Pairing with an exposed β-strand poses a double chemical problem: a binder must satisfy the strand's backbone hydrogen bonds while fitting its side chains to the nonpolar and charged groups on either side. Here that strand belonged to a peptidase S9 prolyl oligopeptidase catalytic domain-containing protein from Pentapetalae, and the binder was a 90-residue minibinder. All structures and binding effects described here were predicted, and none was measured.

Target sequence: MAMQECTAWFAASADTRYSVVVPIIGVQGFRWAIDHDKWQGRVDSIKPVFEEARIDLGKSAIDKEVVDKVWDRIAPGLASQFDSPYTIPIIVPRPLLILNGKEDPRCPLPGLEVPVSRAYKAYEEAHCLDNFKLIAQPGIGHQMTPLMVKEASDWIDRFLK

Starting binder: GEVKIALVVPDDPDGNSLYFELRFQRPLSRLRKRIFEALKEVAEEFQDEMSLILINDPKTSAIEVGYTGKNKDLISFELFAAVEEVLDEQ

Co-folded model of the target and the binder:
């Protein structure tokens, strides 16, 4: 179920018993992806579901309408109240390090603009901007790198006391 | 005491894998032991242990969980539910 694909992230966002949070190559904008036709990277992971919906809708190809309806069916609210513009800022004031590849086609950096700007504002208003950081590693797509592992480890060592 | 937990959540790096890491403030905490045992019980229920990796490494103060397979969504839900149940017990 598509909701379970986001289970770890949703737990990090909603459960304050996780005192330090480090999402790696997973923060994205679902509504943004629909609106900008940048959903293909996520569709490939459960493509048969989208093909079945395509047939049911009488479409000749998987398009944004198919994607929108599938996501709404299997994960209601994924592209709205549970989308990153709403779930990322609520992590405040907990230390949050977002690690993405700058060229990640599954999590396109332009789709992070709203969630990151909202988080920045929330952490600024809480007087804890040092608790928030985004690293978009240049030249990196959807892959975990030694730099990301080191940055995550350093962040946790700094804040897990 | 209050043992703080850091959660590291890589997204699915190859489209069919689950990975996450729980890093604990203290490597030898009772909470870490209880969480590891709860995760182990979930892993045993999903009989395909060759596709599920559960590592409790005292050097890194971490429990690492990895899974590759078609059941990743269900296993992810069950693993996090198990952690939450331990946390609810205080």
């Amino acid at each position: 179920m598509a909701m379970q694909e986001c289970t770890a992230w949703f737990a990090a966002s909603a459960d304050t018993r996780y005192s330090v949070v480090v999402p790696i190559i997973g923060v994205q904008g679902f509504r943004w992806a629909i609106d900008h036709d940048k959903w293909q990277g996520r569709v490939d992971s459960i493509k048969p579901v989208f093909e079945e919906a395509r047939i049911d809708l009488g479409k000749s190809a998987i398009d944004k309408e198919v994607v929108d309806k599938v996501w709404d069916r299997i994960a209601p609210g994924l592209a709205s109240q549970f989308d990153s513009p709403y779930t990322i800022p609520i992590i405040v004031p907990r230390p949050l390090l977002i690690l993405n590849g700058k060229e990640d086609p599954r999590c396109p950096l332009p789709g992070l603009e709203v969630p990151v700007s909202r988080a920045y504002k929330a952490y600024e208003e809480a007087h804890c901007l040092d608790n928030f950081k985004l690293i978009a590693q240049p030249g990196i797509g959807h892959q975990m790198t030694p730099l990301m592992v080191k940055e995550a480890s350093d962040w946790i060592d700094r804040f897990l006391k | 005491g209050e043992v703080k937990i850091a959660l590291v959540v890589p997204d699915d790096p190859d489209g069919n894998s689950l990975y996450f890491e729980l890093r604990f403030q203290r490597p030898l905490s009772r909470l870490r032991k209880r969480i590891f045992e709860a995760l182990k019980e979930v892993a045993e229920e999903f009989q395909d242990e060759m596709s599920l990796i559960l590592i409790n490494d005292p050097k890194t103060s971490a429990i690492e969980v990895g899974y590759t397979g078609k059941n990743k969504d269900l296993i992810s839900f069950e693993l996090f539910a198990a952690v939450e149940e331990v946390l609810d017990e205080q």

In the starting model, the binder's first strand paired with target S19, V20, V22 and I24. Its second strand and the following loop reached target I156, L160 and K161, while its second helix ran from target Q4 to R17. Each round made replacements in the reference, meaning the best design up to that point.

## Round 1: P10→A and S76→K

P10→A with S76→K was predicted to boost binding greatly. In the first strand, binder A10 kept proline's contact with target I24, while binder Y19 took over the contact with target M144. Binder D12 traded a backbone hydrogen bond to target R106 for a salt bridge. On the helix, K76 only grazed target T7. Removing proline may have relaxed the strand, though neither replacement was tested alone. Both entered the reference.

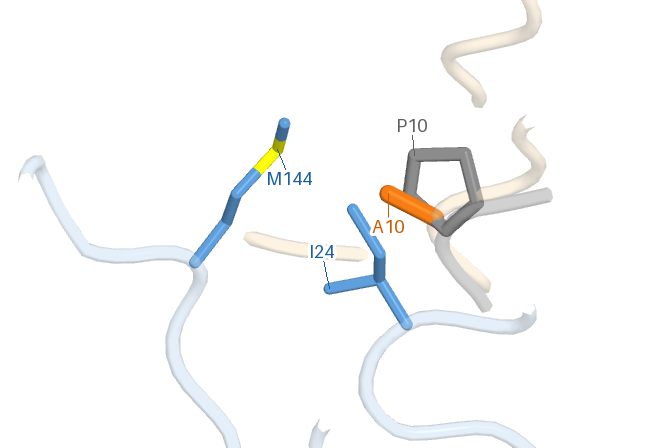
P10→A beside target I24 and M144, with the old side chain gray, the new one orange and target residues blue. Throughout, dashed lines are the polar contacts of just the one model drawn; the text follows the consensus of the predictions, so the two can differ.

## Round 2: D11→L and Q25→W

The variant carrying D11→L and Q25→W came out behind in the prediction. At strand position 11, leucine preserved backbone pairing with target I24 but gave up the salt bridge to target R42 and a backbone hydrogen bond to H142. In the binder loop, W25 still lay against target K161, without glutamine's hydrogen bond or its contact with L160. The added nonpolar bulk apparently did not repay the lost polar interactions.

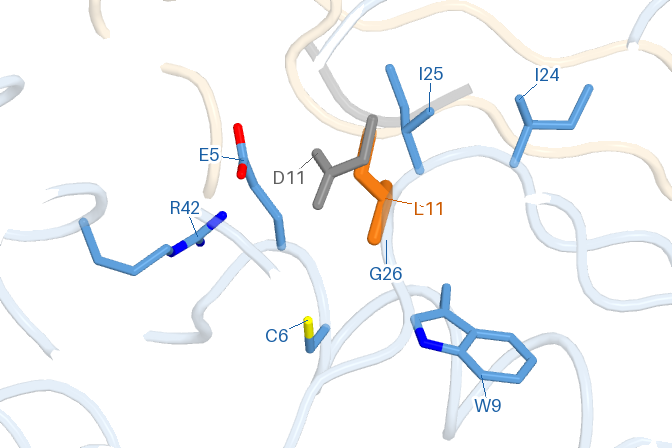
D11→L with target E5, I24, G26 and R42.

## Round 3: R23→V and V83→A

Together, R23→V and V83→A were predicted to diminish binding sharply. Binder R23, on the second strand, had rested against target I156 and L160 and formed a salt bridge with D157, whereas helix residue V83 had only brushed target Y18. The variant could not be placed reliably. Losing arginine seemed the likelier cause, since its hydrocarbon stem and charged tip suited that mixed surface.

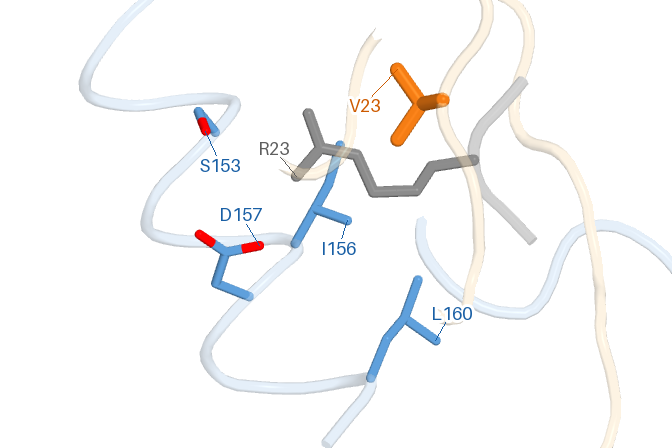
R23→V with target S153, I156, D157 and L160.

## Round 4: A6→Q and F80→V

A6→Q and F80→V left the design far behind in the prediction, with no dependable binding geometry. Binder A6 had faced target V20 and I156, and helix residue F80 had leaned on target Y18. A long polar glutamine plausibly suited that nonpolar patch poorly, and valine may have been too short to stand in for the ring.

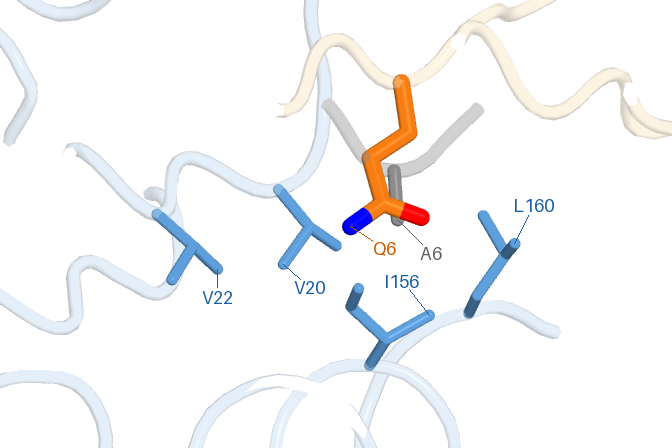
A6→Q with target V20, V22, I156 and L160.

## Round 5: R23→N and K72→L

Combining R23→N with K72→L diminished predicted binding by a wide margin. Binder N23 scarcely reached target I156 and L160, and the salt bridge to D157 disappeared. The binder shifted, also losing contacts with target R106, M144 and K161. Helix position 72 had no persistent target partner before or after, so suspicion again fell on the missing arginine.

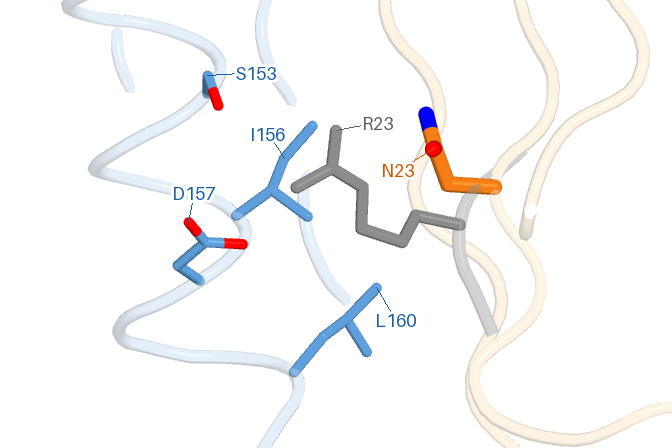
R23→N with target S153, I156, D157 and L160.

## Round 6: I5→H and V83→G

With I5→H and V83→G, the design came out far behind in the prediction, and no trustworthy complex emerged. Binder I5 had held target S19 through backbone hydrogen bonding, and V83 had been peripheral, so the contacts explained little. Glycine may have weakened the helix, or histidine may have supported the strand less well.

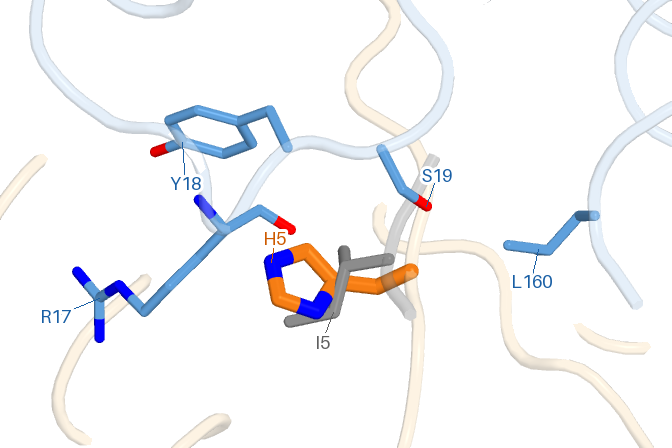
I5→H with target R17, Y18, S19 and L160.

## Round 7: D73→Y and L87→I

The helix replacements D73→Y and L87→I were predicted to diminish binding greatly. Binder Y73 lost aspartate's contact with target Q4 and found no lasting substitute. Binder I87 stayed against target R17 but lacked the backbone hydrogen bond. A β-branched residue may have disturbed this end of the helix, although either change could have been responsible.

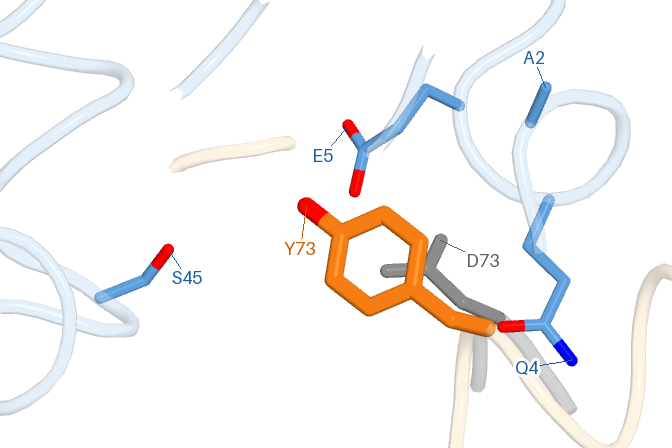
D73→Y with target A2, Q4, E5 and S45.

## Round 8: D73→F and E84→R

D73→F paired with E84→R came out ahead in the prediction. Binder position 73 exchanged target Q4 for the nonpolar M3 and A75, suitable partners for a phenyl ring. Binder E84 had sat near the like-charged target D15, whereas R84 formed a salt bridge with target E5. Elsewhere, binder K76 gained a hydrogen bond to the backbone of target E5, and binder D11 switched its hydrogen bonding from target I24 to A8. Better packing and charge matching could both have contributed. Both replacements joined the reference.

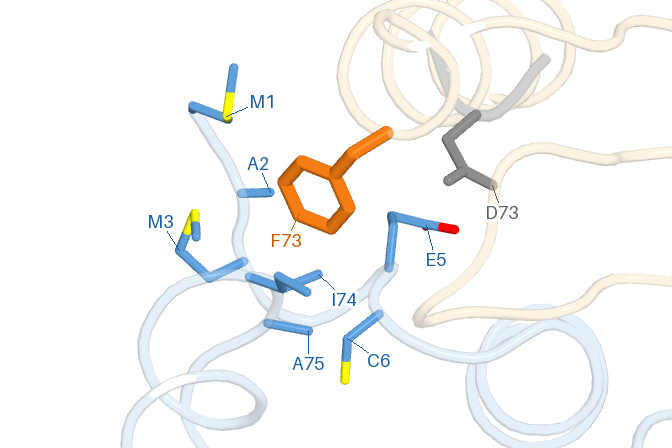
D73→F with target M1, M3, E5, I74 and A75.

## Round 9: V83→I and R84→P

Predicted binding diminished with V83→I and R84→P. Binder I83 made fuller contact with target Y18, but P84 surrendered the salt bridge to target E5. Farther away, binder D11 lost target A8, and binder D12 lost its bridge to target R42. Proline removed a charge and probably strained the helix, which may have outweighed the extra packing.

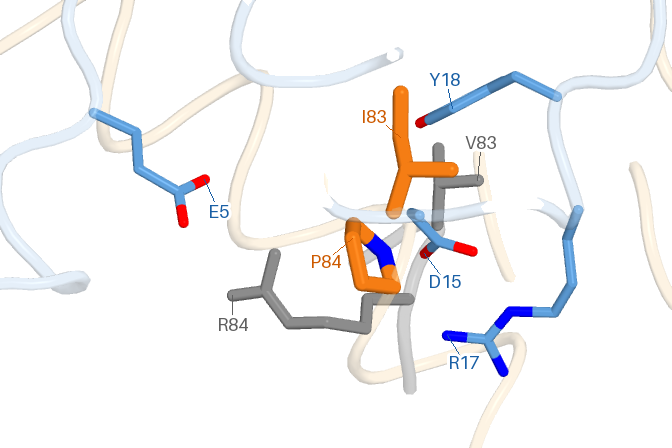
R84→P and V83→I with target E5, D15, R17 and Y18.

## Round 10: V9→S and P13→F

The prediction put V9→S with P13→F behind the reference. Binder S9 retained backbone pairing with target V22 and I24. In the loop, F13 kept target F30 and exchanged T7 for I74 and L78, but hydrogen bonds from binder D11 to target A8 and binder D14 to target W71 vanished. The ring may have rearranged the loop, or serine may have made a poorer strand residue than valine.

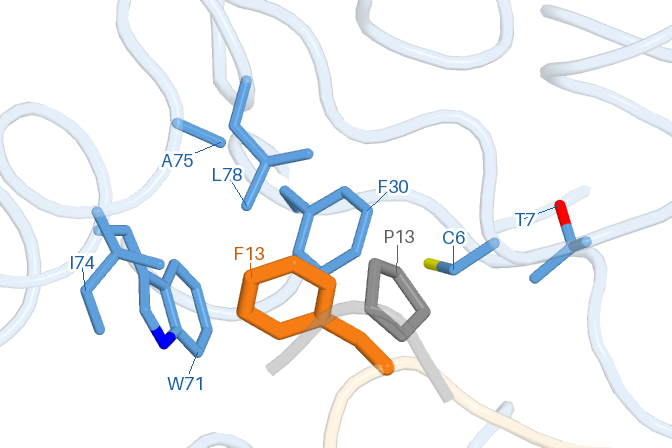
P13→F with target T7, F30, W71, I74 and L78.

## Round 11: D11→S and Y19→F

D11→S and Y19→F were predicted to diminish binding steeply. Binder S11 lost target A8 and only skimmed the region around I24, while F19, on the second strand, no longer held target M144. Binder P13 moved from target F30 toward R106 and H142, and binder D12 lost its salt bridges to target R42 and R106. Two modest chemical changes thus appeared to reorganize the end of the first strand.

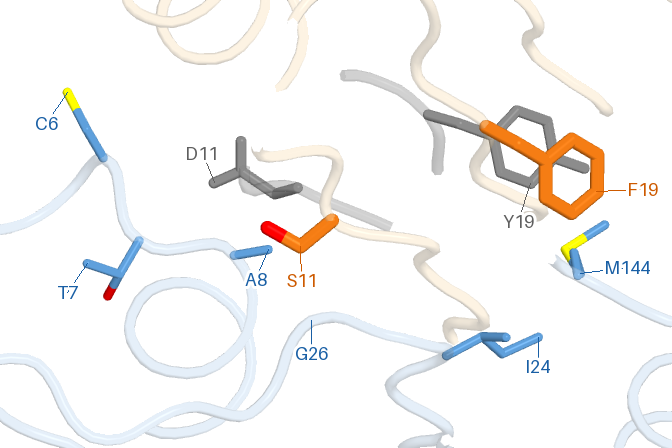
D11→S and Y19→F with target A8, I24, G26 and M144.

## Round 12: A6→I and F77→A

A design bearing A6→I and F77→A fell far behind in the prediction. Binder I6 met the same target residues as alanine, V20, I156 and L160, so its bulk brought no new partner. On the helix, A77 kept target A2 but lost M1 and E5. Contacts with target A8 and R42 also dropped away. Crowding at position 6 and reduced coverage at 77 were both plausible causes.

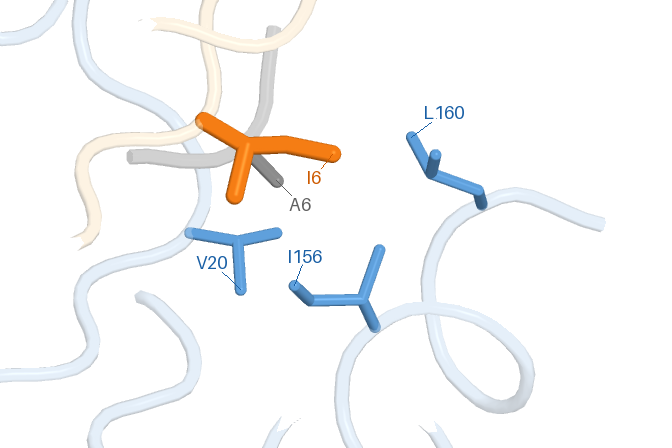
A6→I with target V20, I156 and L160.

## Round 13: I5→R and D12→K

Introducing I5→R and D12→K greatly diminished predicted binding and left the binder's placement uncertain. Binder I5 had paired with the backbone of target S19, and binder D12 had bridged target R42 and R106. Lysine would bring a positive charge between those arginines, a likely penalty, though the effect of position 5 could not be separated.

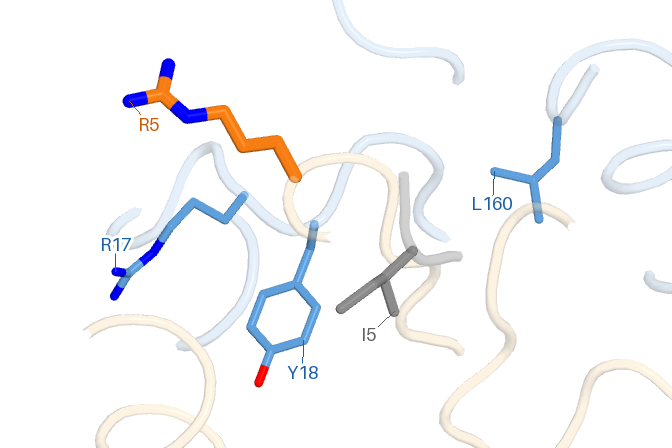
I5→R, with the variant laid onto the earlier design's pose, beside target R17, Y18 and L160.

## Round 14: E2→R and L87→V

E2→R with L87→V came out far behind in the prediction. Binder position 2, previously without a stable partner, now lightly touched target R17. Binder V87 lost the backbone hydrogen bond and most of the contact with that arginine, and binder R84 ended up near its positive charge. Repulsion may have contributed, as may β-branching at position 87, echoing round 7.

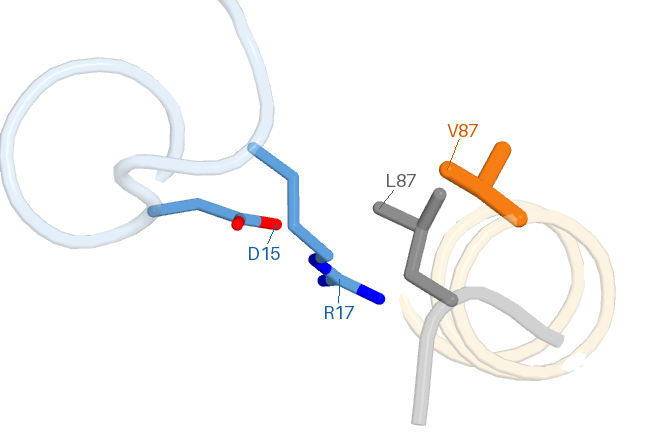
L87→V with target D15 and R17.

## Round 15: K4→I and A10→L

For K4→I and A10→L, the prediction was strongly diminished binding, with no reliable arrangement of the complex. Binder K4, just before the first strand, had lain against target S19, and binder A10 against target I24. Leucine may have been too large where proline and alanine had fitted, but there were no new contacts to support that inference.

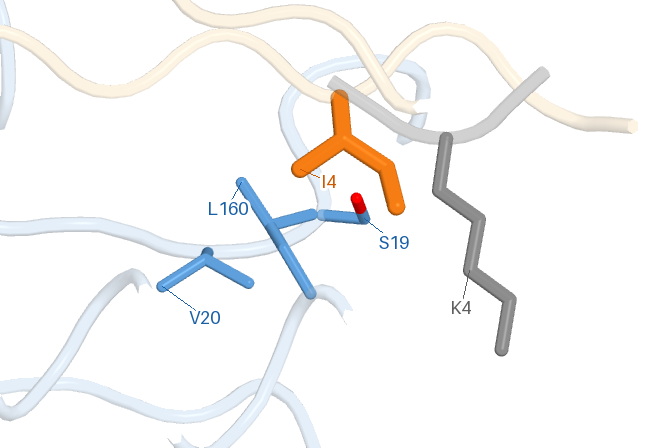
K4→I with target S19, V20 and L160.

## Round 16: K4→H and D11→P

The pair K4→H and D11→P landed far behind in the prediction. Binder H4 maintained the contact with target S19, whereas P11 left target A8 for I25. Binder D12 lost its bridges to target R42 and R106, and binder P13 lost target F30. The resemblance to round 11 suggested that D11 helped position its neighbours.

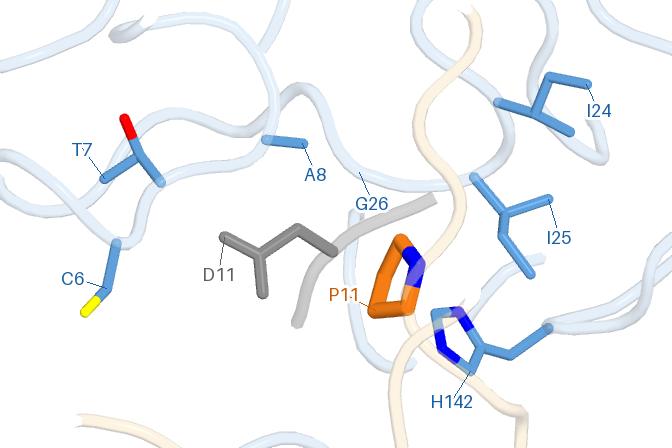
D11→P with target A8, I24, I25, G26 and H142.

## The resulting design

The best design was the reference from round 8, carrying P10→A, D73→F, S76→K and E84→R. It came out far ahead of the start in the prediction, with a confidently modelled interface.

Final binder: GEVKIALVVADDPDGNSLYFELRFQRPLSRLRKRIFEALKEVAEEFQDEMSLILINDPKTSAIEVGYTGKNKFLIKFELFAAVREVLDEQ

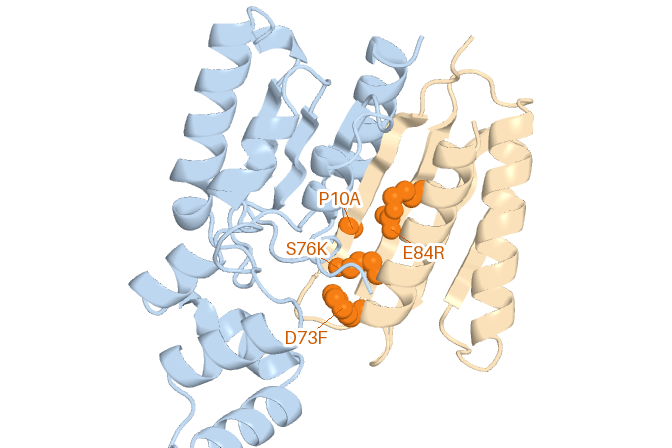
The whole final complex, with the target pale blue, the binder pale orange and side chains that differ from the start as orange spheres.

## What the predictions favored

Because replacements came in pairs, preferences at single positions remained inferences. The predictions favored a binder strand spanning positions 5 to 9 paired with the target backbone from S19 to I24, with β-branched residues at 5 and 9 and small alanines at 6 and 10. Beyond it, they favored aspartate at 11, acidic residues at 12 and 14 facing target R42, with 12 also reaching R106, and proline at 13 against target F30. Arginine at binder position 23 served both the nonpolar target I156 and L160 and the acidic D157.

Along the binder helix, the favored pattern was phenylalanine at 73 and 77 over the target's N-terminal residues, basic side chains at 76 and 84 near target E5, and leucine at 87 with aspartate at 88 against target R17. The changes to avoid were extra bulk at 6 or 10, loss of the charges at 11, 12 or 23, glycine or proline within the helix, and β-branching at 87.